The starting design is a 63-residue minibinder that lays two helices against a DUF2059 domain-containing protein from Dyella. All structures and binding effects described here come from a computer model of the interface, not from experiments.

Target sequence: MAVSKRVMGVGLCVALASGSAIAAPPSTEKVQQLIEMMGVPAQFTDMNNQMTSMMSLQFPCVDASYWQTYIDKNGQAQLVQAMIPAYQHHFSAEDVDGLIKFYKTPLGQRLVSQMPGTMTEAAQAVQQWGRQRTSEMFAELQKSGKLDAQGRCPASTSGGSTGSPGAPSGGGSPSQP

Starting binder sequence: MSLREDLEEILRKILEDMSEGIEEIARKGRERGKDPTHLVDALYQFKSIFEPGMRRIIALVAF

The two are predicted to dock like this:
Amino acid sequence: MAVSKRVMGVGLCVALASGSAIAAPPSTEKVQQLIEMMGVPAQFTDMNNQMTSMMSLQFPCVDASYWQTYIDKNGQAQLVQAMIPAYQHHFSAEDVDGLIKFYKTPLGQRLVSQMPGTMTEAAQAVQQWGRQRTSEMFAELQKSGKLDAQGRCPASTSGGSTGSPGAPSGGGSPSQP
Amino acid sequence: MSLREDLEEILRKILEDMSEGIEEIARKGRERGKDPTHLVDALYQFKSIFEPGMRRIIALVAF
């Protein structure tokens, strides 16, 4: 009876030591896998298509398919290889493995497919806001007299003392937009 | 330095090498009495597609 109770206590093997307190860098192969899963190959394809369209106009005597070879598989690999050390500096192997696992999920796949269009639309909206806001700010300054009709500082606006009429012609110097 | 800054530095070096190579082609063509203008213009147009494409890649991978 007592022997069976003691046998129950021996079966627990806990691997206590993860061997490294220092986070290991990701392998070259894992970083390459991650970069590819993030949609980078599709961007190279888009660049090659744009290149082909432009260069076919410039060089109609050259078969359009030739221009598709500029960023071919070898060129893409060289560009990806150039990025790998930056990942190894900033991410652990565990980080990259976790990111790869995420990008394999249905949500991760949807992110990869939708992110380029999302970034384009967001950037366009921000740029449009920035152009509109800049136009509003300059129009306000012109209406208030802080800027002249060309959007320049008048020569005598720098001080609190503006009693003396100078020769305020010319926007001059470094206040050019 | 951040990941984005490291990737942007890589791109900057590539773009410098492209421009230097294009200017060397132009210089050697002129030394031989050739007019390299059409080829040089095409190479700079090639770079003008490359840079924005690589900046989109960096934005995707260095969020």
């Amino acid at each position: 009876m007592a022997v069976s109770k003691r046998v129950m206590g021996v079966g627990l093997c806990v691997a206590l030591a993860s061997g490294s307190a220092i986070a290991a860098p990701p392998s070259t192969e894992k970083v390459q896998q991650l970069i590819e899963m993030m949609g980078v190959p599709a961007q190279f394809t888009d660049m090659n298509n744009q290149m082909t369209s432009m260069m076919s106009l410039q060089f109609p005597c050259v078969d359009a398919s030739y221009w598709q070879t500029y960023i071919d598989k070898n060129g893409q690999a060289q560009l990806v290889q150039a990025m790998i050390p930056a990942y190894q500096h900033h991410f652990s192997a565990e980080d990259v493995d976790g990111l790869i696992k995420f990008y394999k999920t249905p949500l991760g796949q949807r992110l990869v497919s939708q992110m380029p269009g999302t970034m384009t639309e967001a950037a366009q909206a921000v740029q449009q806001w920035g152009r509109q806001r800049t136009s509003e700010m300059f129009a306000e300054l012109q209406k208030s007299g802080k800027l002249d009709a060309q959007g320049r500082c008048p020569a005598s606006t720098s001080g609190g003392s503006t009693g003396s009429p100078g020769a305020p012609s010319g926007g001059g110097s470094p206040s050019q937009p | 330095m951040s990941l984005r800054e490291d990737l942007e530095e890589i791109l900057r070096k590539i773009l410098e090498d492209m421009s230097e190579g294009i200017e060397e082609i132009a210089r050697k063509g002129r030394e031989r009495g050739k007019d390299p203008t059409h080829l040089v213009d095409a190479l700079y147009q090639f770079k003008s597609i490359f840079e924005p494409g690589m900046r989109r890649i960096i934005a995707l991978v260095a969020f």

The binder's first helix runs along the target's helical stretch from A82 to H90. Binder L3, L7 and I10 supply nonpolar contacts there, while binder D6 and the backbone of M1 and L3 hydrogen-bond to target H90.

The second helix covers a longer, methionine-rich surface. Binder F46, I49, F50 and M54 lie against a patch that includes target M47, M51, M55 and Y70. Farther along, binder I57, L60 and V61 meet target residues such as M38, V40, F44 and M115.

Each candidate makes one substitution in the incumbent, the best design so far, and is compared with it.

## Candidate 1: I49V

I49V, in the second helix, scores about level with the incumbent. Valine keeps isoleucine's branched, nonpolar character with one carbon fewer. It still touches target M51 and M54, and exchanges target Q50 for M47 and Y70. The surface appears to accommodate either side chain, and without a gain the starting design stays.

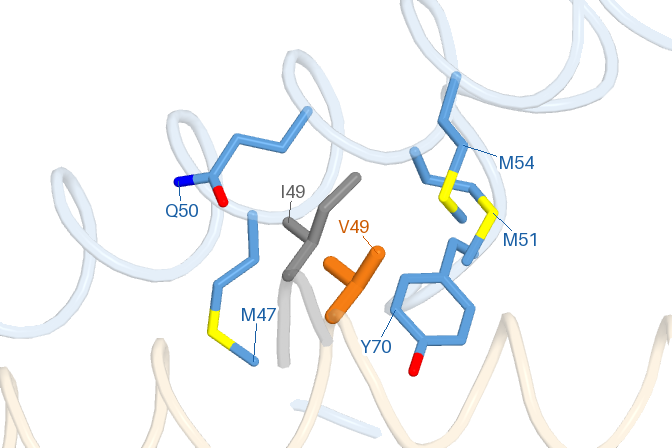
I49V beside target M47, Q50, M51, M54 and Y70, with the old side chain in gray, the new one in orange and target residues in blue. Here and below, any dashes link polar atoms that lie close in one sampled model; the text counts only contacts that most of the models share.

## Candidate 2: I57V

I57V, later in the same helix, scores below the incumbent. Both side chains touch target V40, Q43, F44 and M83, so the contact partners alone do not explain the drop. Valine may fill this mostly nonpolar pocket less completely. The same trim that is harmless at position 49 has a cost here, and I57 is kept.

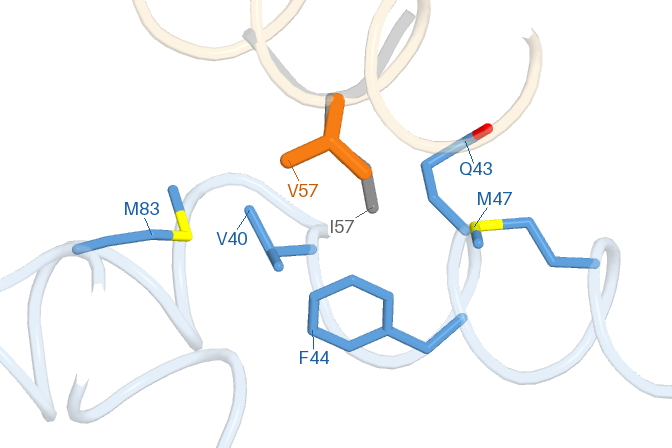
I57V with target V40, Q43, F44, M47 and M83.

## Candidate 3: L3F

L3F, near the start of the first helix, is favored by the calculation. Phenylalanine keeps leucine's contacts with target A86, Y87, H90 and F91, along with the backbone hydrogen bond to H90. Its ring may fit well among these largely aromatic neighbors, but no new partner accounts for the gain, and binder V61 even loses its contact and hydrogen bond with target Y87. L3F is carried forward.

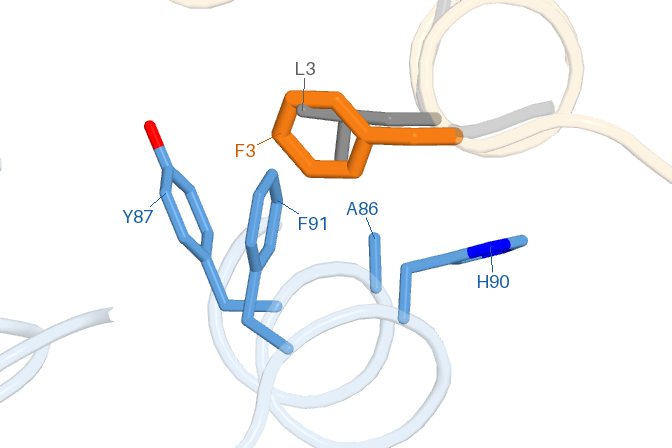
L3F with target A86, Y87, H90 and F91.

## Candidate 4: I10D

I10D, in the first helix, scores far below the incumbent. Isoleucine rests against target A82, whereas with aspartate the model cannot place the binder reliably. A carboxylate is costly to shield from water next to a nonpolar group, and aspartate is also a poor helix former. Either could contribute, and I10 stays.

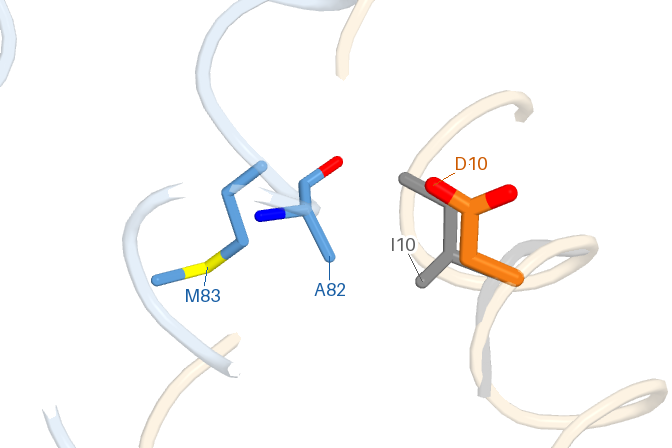
I10D, overlaid on the earlier design's pose, with target A82 and M83.

## Candidate 5: L7M

The calculation strongly disfavors L7M, one turn earlier in that helix. In the incumbent, leucine sits against target M83 and A86, but the methionine variant has no dependable binding arrangement to inspect. Both residues are hydrophobic and similar in size, so leucine's compact, branched shape may be what matters. The substitution is dropped.

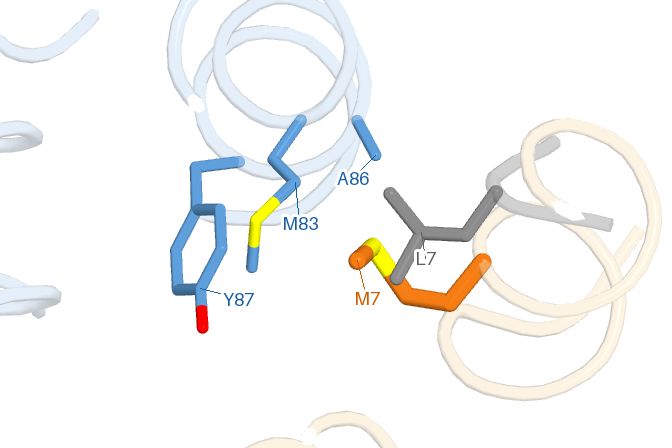
L7M with target M83, A86 and Y87.

## Candidate 6: F50W

With F50W, in the middle of the second helix, the design scores below the incumbent. Phenylalanine reaches target M47, I71 and L79. Tryptophan retains M47 but leaves the other two for M51 and G75. Contacts also shift elsewhere, including loss of the hydrogen bond between binder M1 and target H90. The larger ring seems to need a different seat, so F50 remains.

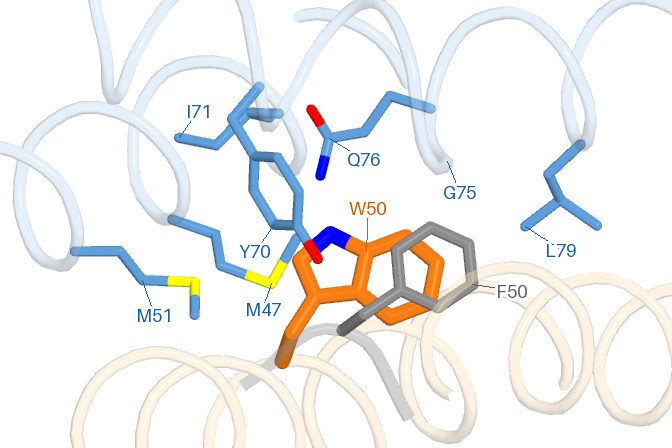
F50W with target M47, M51, Y70, I71, G75 and L79.

## Candidate 7: V61A

V61A, at the end of the second helix, falls far below the incumbent. Valine touches target M38, and with alanine the predicted placement of the binder becomes uncertain. Although alanine suits a helix, its lone methyl group probably offers too little surface to hold this end against the target. V61 is retained.

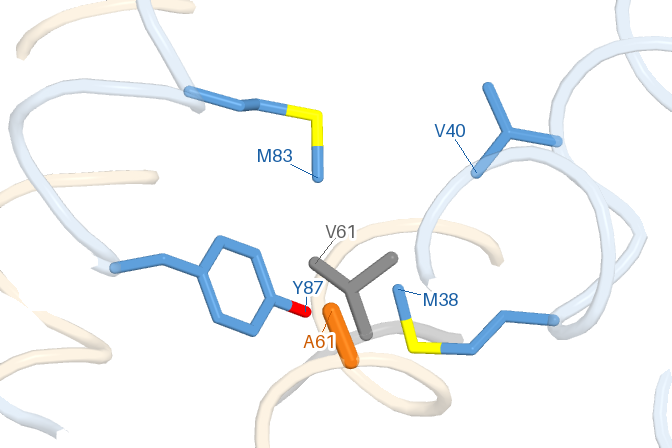
V61A with target M38, V40, M83 and Y87.

## Candidate 8: D6E

D6E, in the first helix, scores above the incumbent. Aspartate hydrogen-bonds to target H90. Glutamate keeps that bond, adds one to target H89, and lies against A86 and H89. The charge is unchanged, so the likely advantage is reach: an extra methylene lets the side chain engage both histidines. The incumbent now carries L3F + D6E.

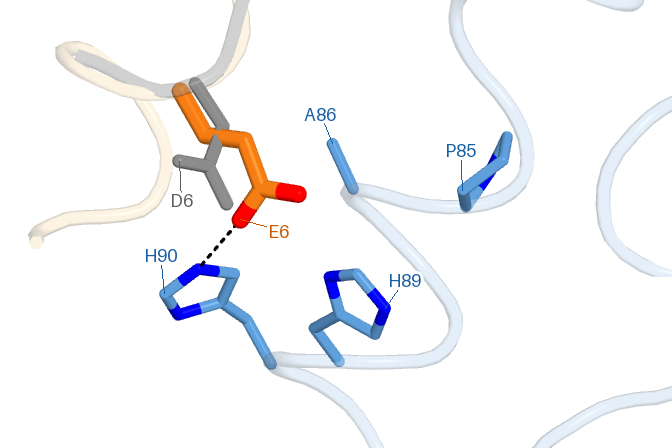
D6E with target P85, A86, H89 and H90.

## Candidate 9: I10V

For I10V, the calculation shows no clear preference. Valine touches target A82 just as isoleucine does. Taken with the aspartate result, this suggests that nonpolar character matters more at position 10 than the last carbon of the side chain. The incumbent is unchanged.

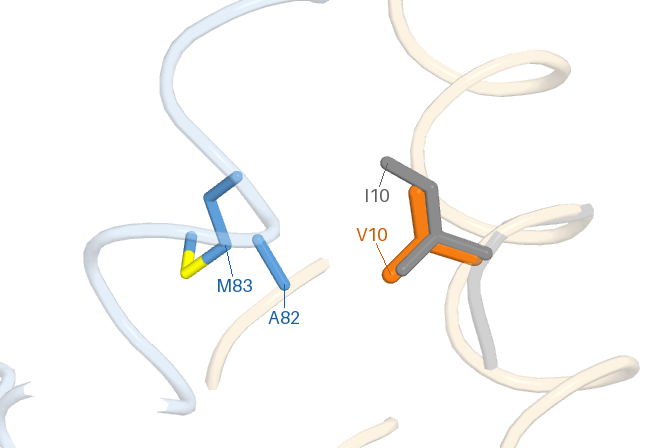
I10V with target A82 and M83.

## Candidate 10: V61A

V61A, now made in the design carrying D6E, again scores far below the incumbent. This time there is a pose to examine: where valine rests against target M38, alanine only grazes M38, M83 and Y87. That supports the inference that alanine is too small for the site, and valine stays.

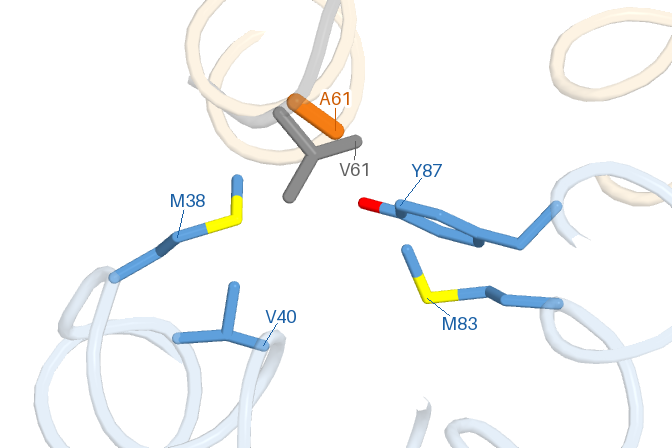
V61A in the D6E background, with target M38, V40, M83 and Y87.

## Candidate 11: F50K

F50K is heavily disfavored. The incumbent's phenylalanine lies against target M47 and L79, while the lysine variant yields no trustworthy complex. Lysine gives up the flat ring and brings a charge to a greasy patch. Together with the tryptophan result, this points to a site that is selective for both size and nonpolar character. F50 is kept.

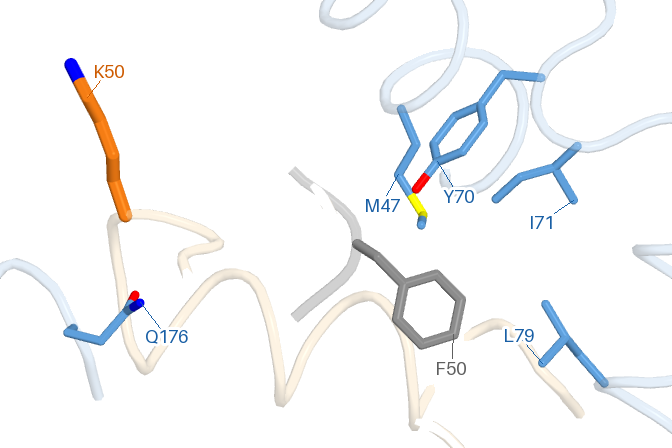
F50K, overlaid on the earlier design's pose, with target M47, Y70, I71 and L79.

## Candidate 12: I57Y

I57Y scores well below the incumbent, a large loss. Isoleucine fits among target V40, Q43, F44 and M83, but with tyrosine the model is unsure how the binder sits. A rigid ring tipped with a hydroxyl probably overfills the pocket. Since the smaller valine is also disfavored, the acceptable size range looks narrow, and I57 stays.

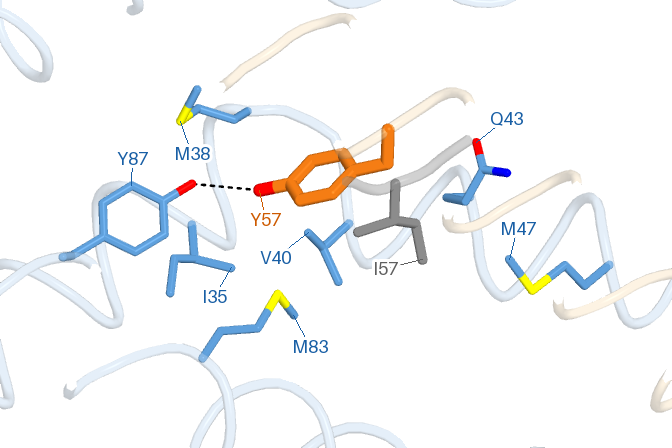
I57Y with target M38, V40, Q43, M47, M83 and Y87.

## Candidate 13: L7E

The calculation puts L7E far below the incumbent. Leucine's contacts with target M83 and A86 give way to a complex too uncertain to interpret. Glutamate differs in shape and brings a charge that neither neighboring side chain can satisfy. The residue favored at position 6, beside histidines, is thus rejected just one position along.

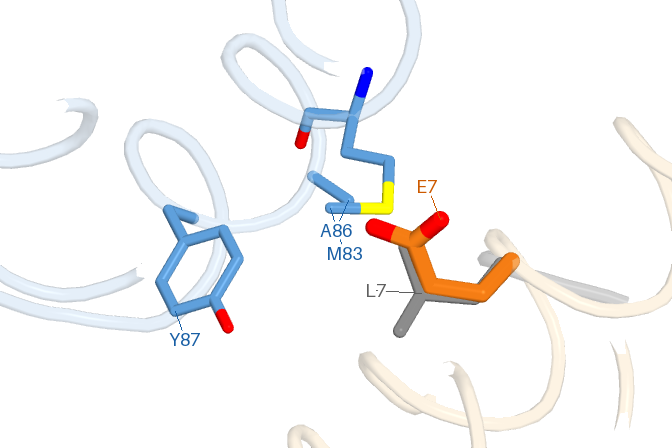
L7E, overlaid on the earlier design's pose, with target M83, A86 and Y87.

## Candidate 14: F3Q

F3Q scores on a par with the incumbent. Glutamine keeps phenylalanine's contacts with target A86, H90 and F91 but loses Y87. Meanwhile binder V61 regains its backbone hydrogen bond to target Y87, and binder F63 picks up target M38 and F91, which may compensate. An aromatic ring is therefore not essential at position 3, tempering the reading of L3F. F3 stays in place.

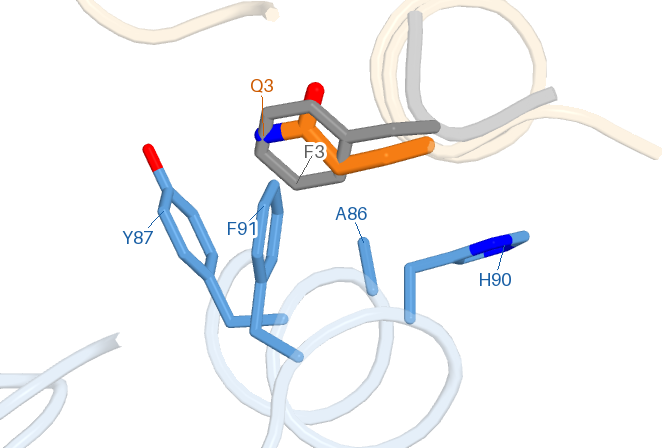
F3Q with target A86, Y87, H90 and F91.

## Candidate 15: F63L

F63L, at the binder's last residue, is neither favored nor disfavored. Phenylalanine touches target L111, while leucine touches target M115. This residue lies beyond the helix and is probably free to settle against either nonpolar neighbor. The incumbent keeps F63.

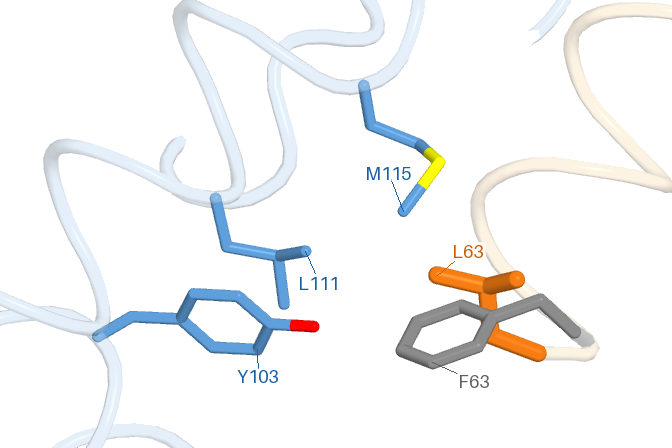
F63L with target Y103, L111 and M115.

## Candidate 16: F63Q

F63Q scores below the incumbent. The contact with target L111 disappears, and glutamine only brushes target M115. Compared with leucine, the polar amide finds little to hold on to. The tail appears to contribute through hydrophobic contact without needing a particular shape, and F63 remains.

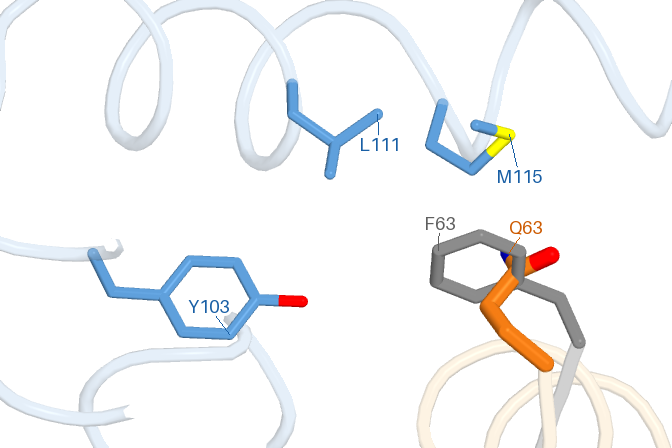
F63Q with target Y103, L111 and M115.

## Candidate 17: M54W

M54W, in the binder's second helix, is strongly disfavored by the calculation. Methionine touches target M47, whereas tryptophan turns to target L79 and M83. Binder I49 also loses target M47, and binder L7 loses target A86. The bulky ring finds partners of its own but seems to unsettle contacts on both helices, so it is not adopted.

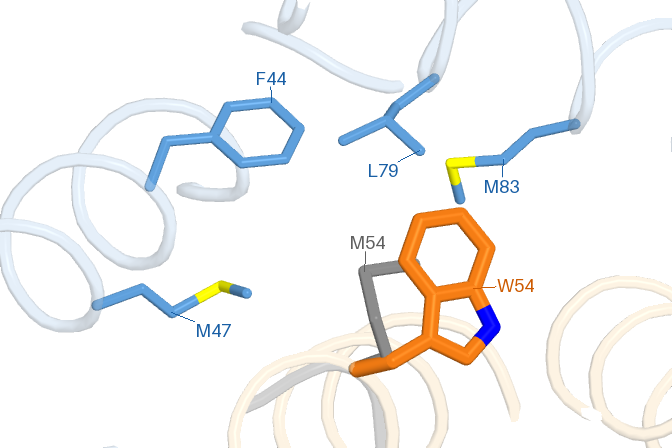
Binder M54W with target F44, M47, L79 and M83.

## Candidate 18: F46M

F46M, earlier in the second helix, scores above the incumbent. Methionine keeps phenylalanine's contacts with target M51, M55, W67 and Y70, although the backbone hydrogen bond to Y70 goes. Binder A42 regains target F59, while binder Q45 loses target M55. These exchanges do not clearly explain the gain, but a flexible chain may adapt to this pocket better than a rigid ring. F46M joins the incumbent.

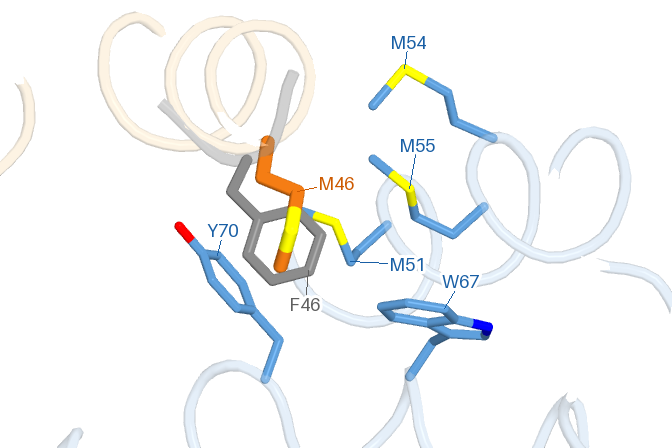
F46M with target M51, M54, M55, W67 and Y70.

## Candidate 19: L7F

L7F lands far below the incumbent. Phenylalanine retains leucine's contacts with target M83 and A86 and adds Y87. Elsewhere, however, binder M46 loses target W67 and binder L60 loses target M119. The ring may shift how the whole binder sits, a reminder that an added local contact need not improve an interface. As with methionine and glutamate, the likely problem is a poor match to a space that suits leucine, which is kept.

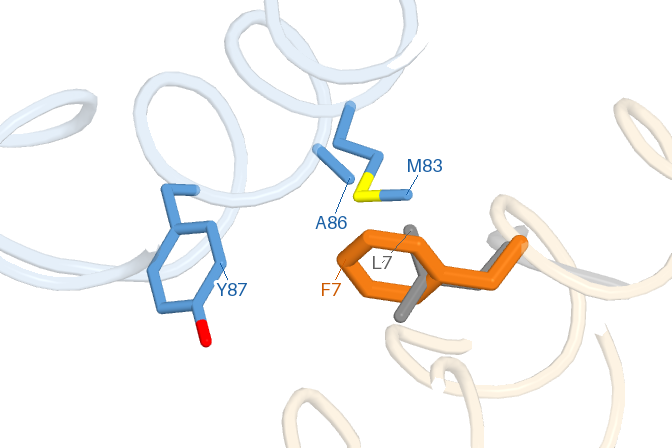
L7F with target M83, A86 and Y87.

## The resulting design

The best design overall is candidate 18, carrying L3F + D6E + F46M. It scores far above the starting design, and its interface is predicted with confidence.

Final binder sequence: MSFREELEEILRKILEDMSEGIEEIARKGRERGKDPTHLVDALYQMKSIFEPGMRRIIALVAF

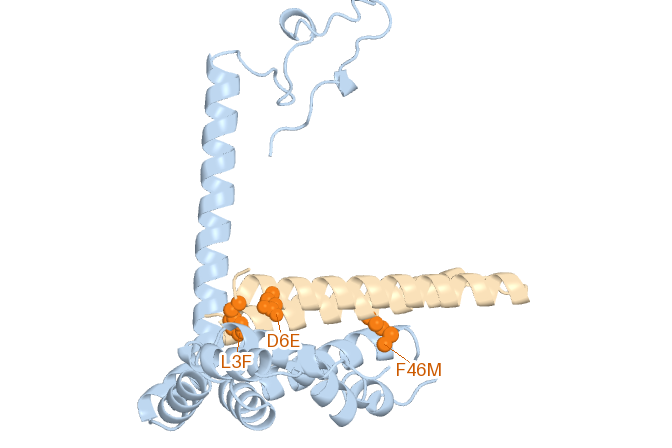
The whole final complex, with the target in pale blue, the binder in pale orange and the side chains that differ from the start as orange spheres.

## What this target wants from a binder

The predictions favor closely fitted nonpolar side chains along the binder's second helix. F50 lies against target M47, Y70, I71 and L79, binder M54 against target M47 and L79, I57 in the pocket of target V40, Q43, F44 and M83, and V61 against target M38 and M83. Every replacement tried at these positions is disfavored. At position 46, methionine is preferred to phenylalanine among target M51, M55, W67 and Y70.

On the first helix, the predictions favor leucine at position 7, against target M83 and A86, and glutamate at position 6, where it reaches target H89 and H90. Position 3 does better with phenylalanine than with leucine, though glutamine serves about as well as phenylalanine. Other positions allow a choice of nonpolar residues: isoleucine or valine at 10 and 49, and phenylalanine or leucine at 63.

The final model also has binder Q45 hydrogen-bonded to target Q58, R56 bonded to target Q43, T120 and the backbone of P116, and L60 against target M115, P116 and M119. These positions are not varied, so their contribution is untested.

The calculations argue against charge at binder positions 7, 10 and 50, larger aromatic rings at 7, 50, 54 and 57, smaller side chains at 57 and 61, and glutamine at 63. Even methionine is a poor stand-in for L7. Predicted binding is best when each nonpolar site gets a side chain of matching size and shape, and when charged groups sit within reach of polar partners.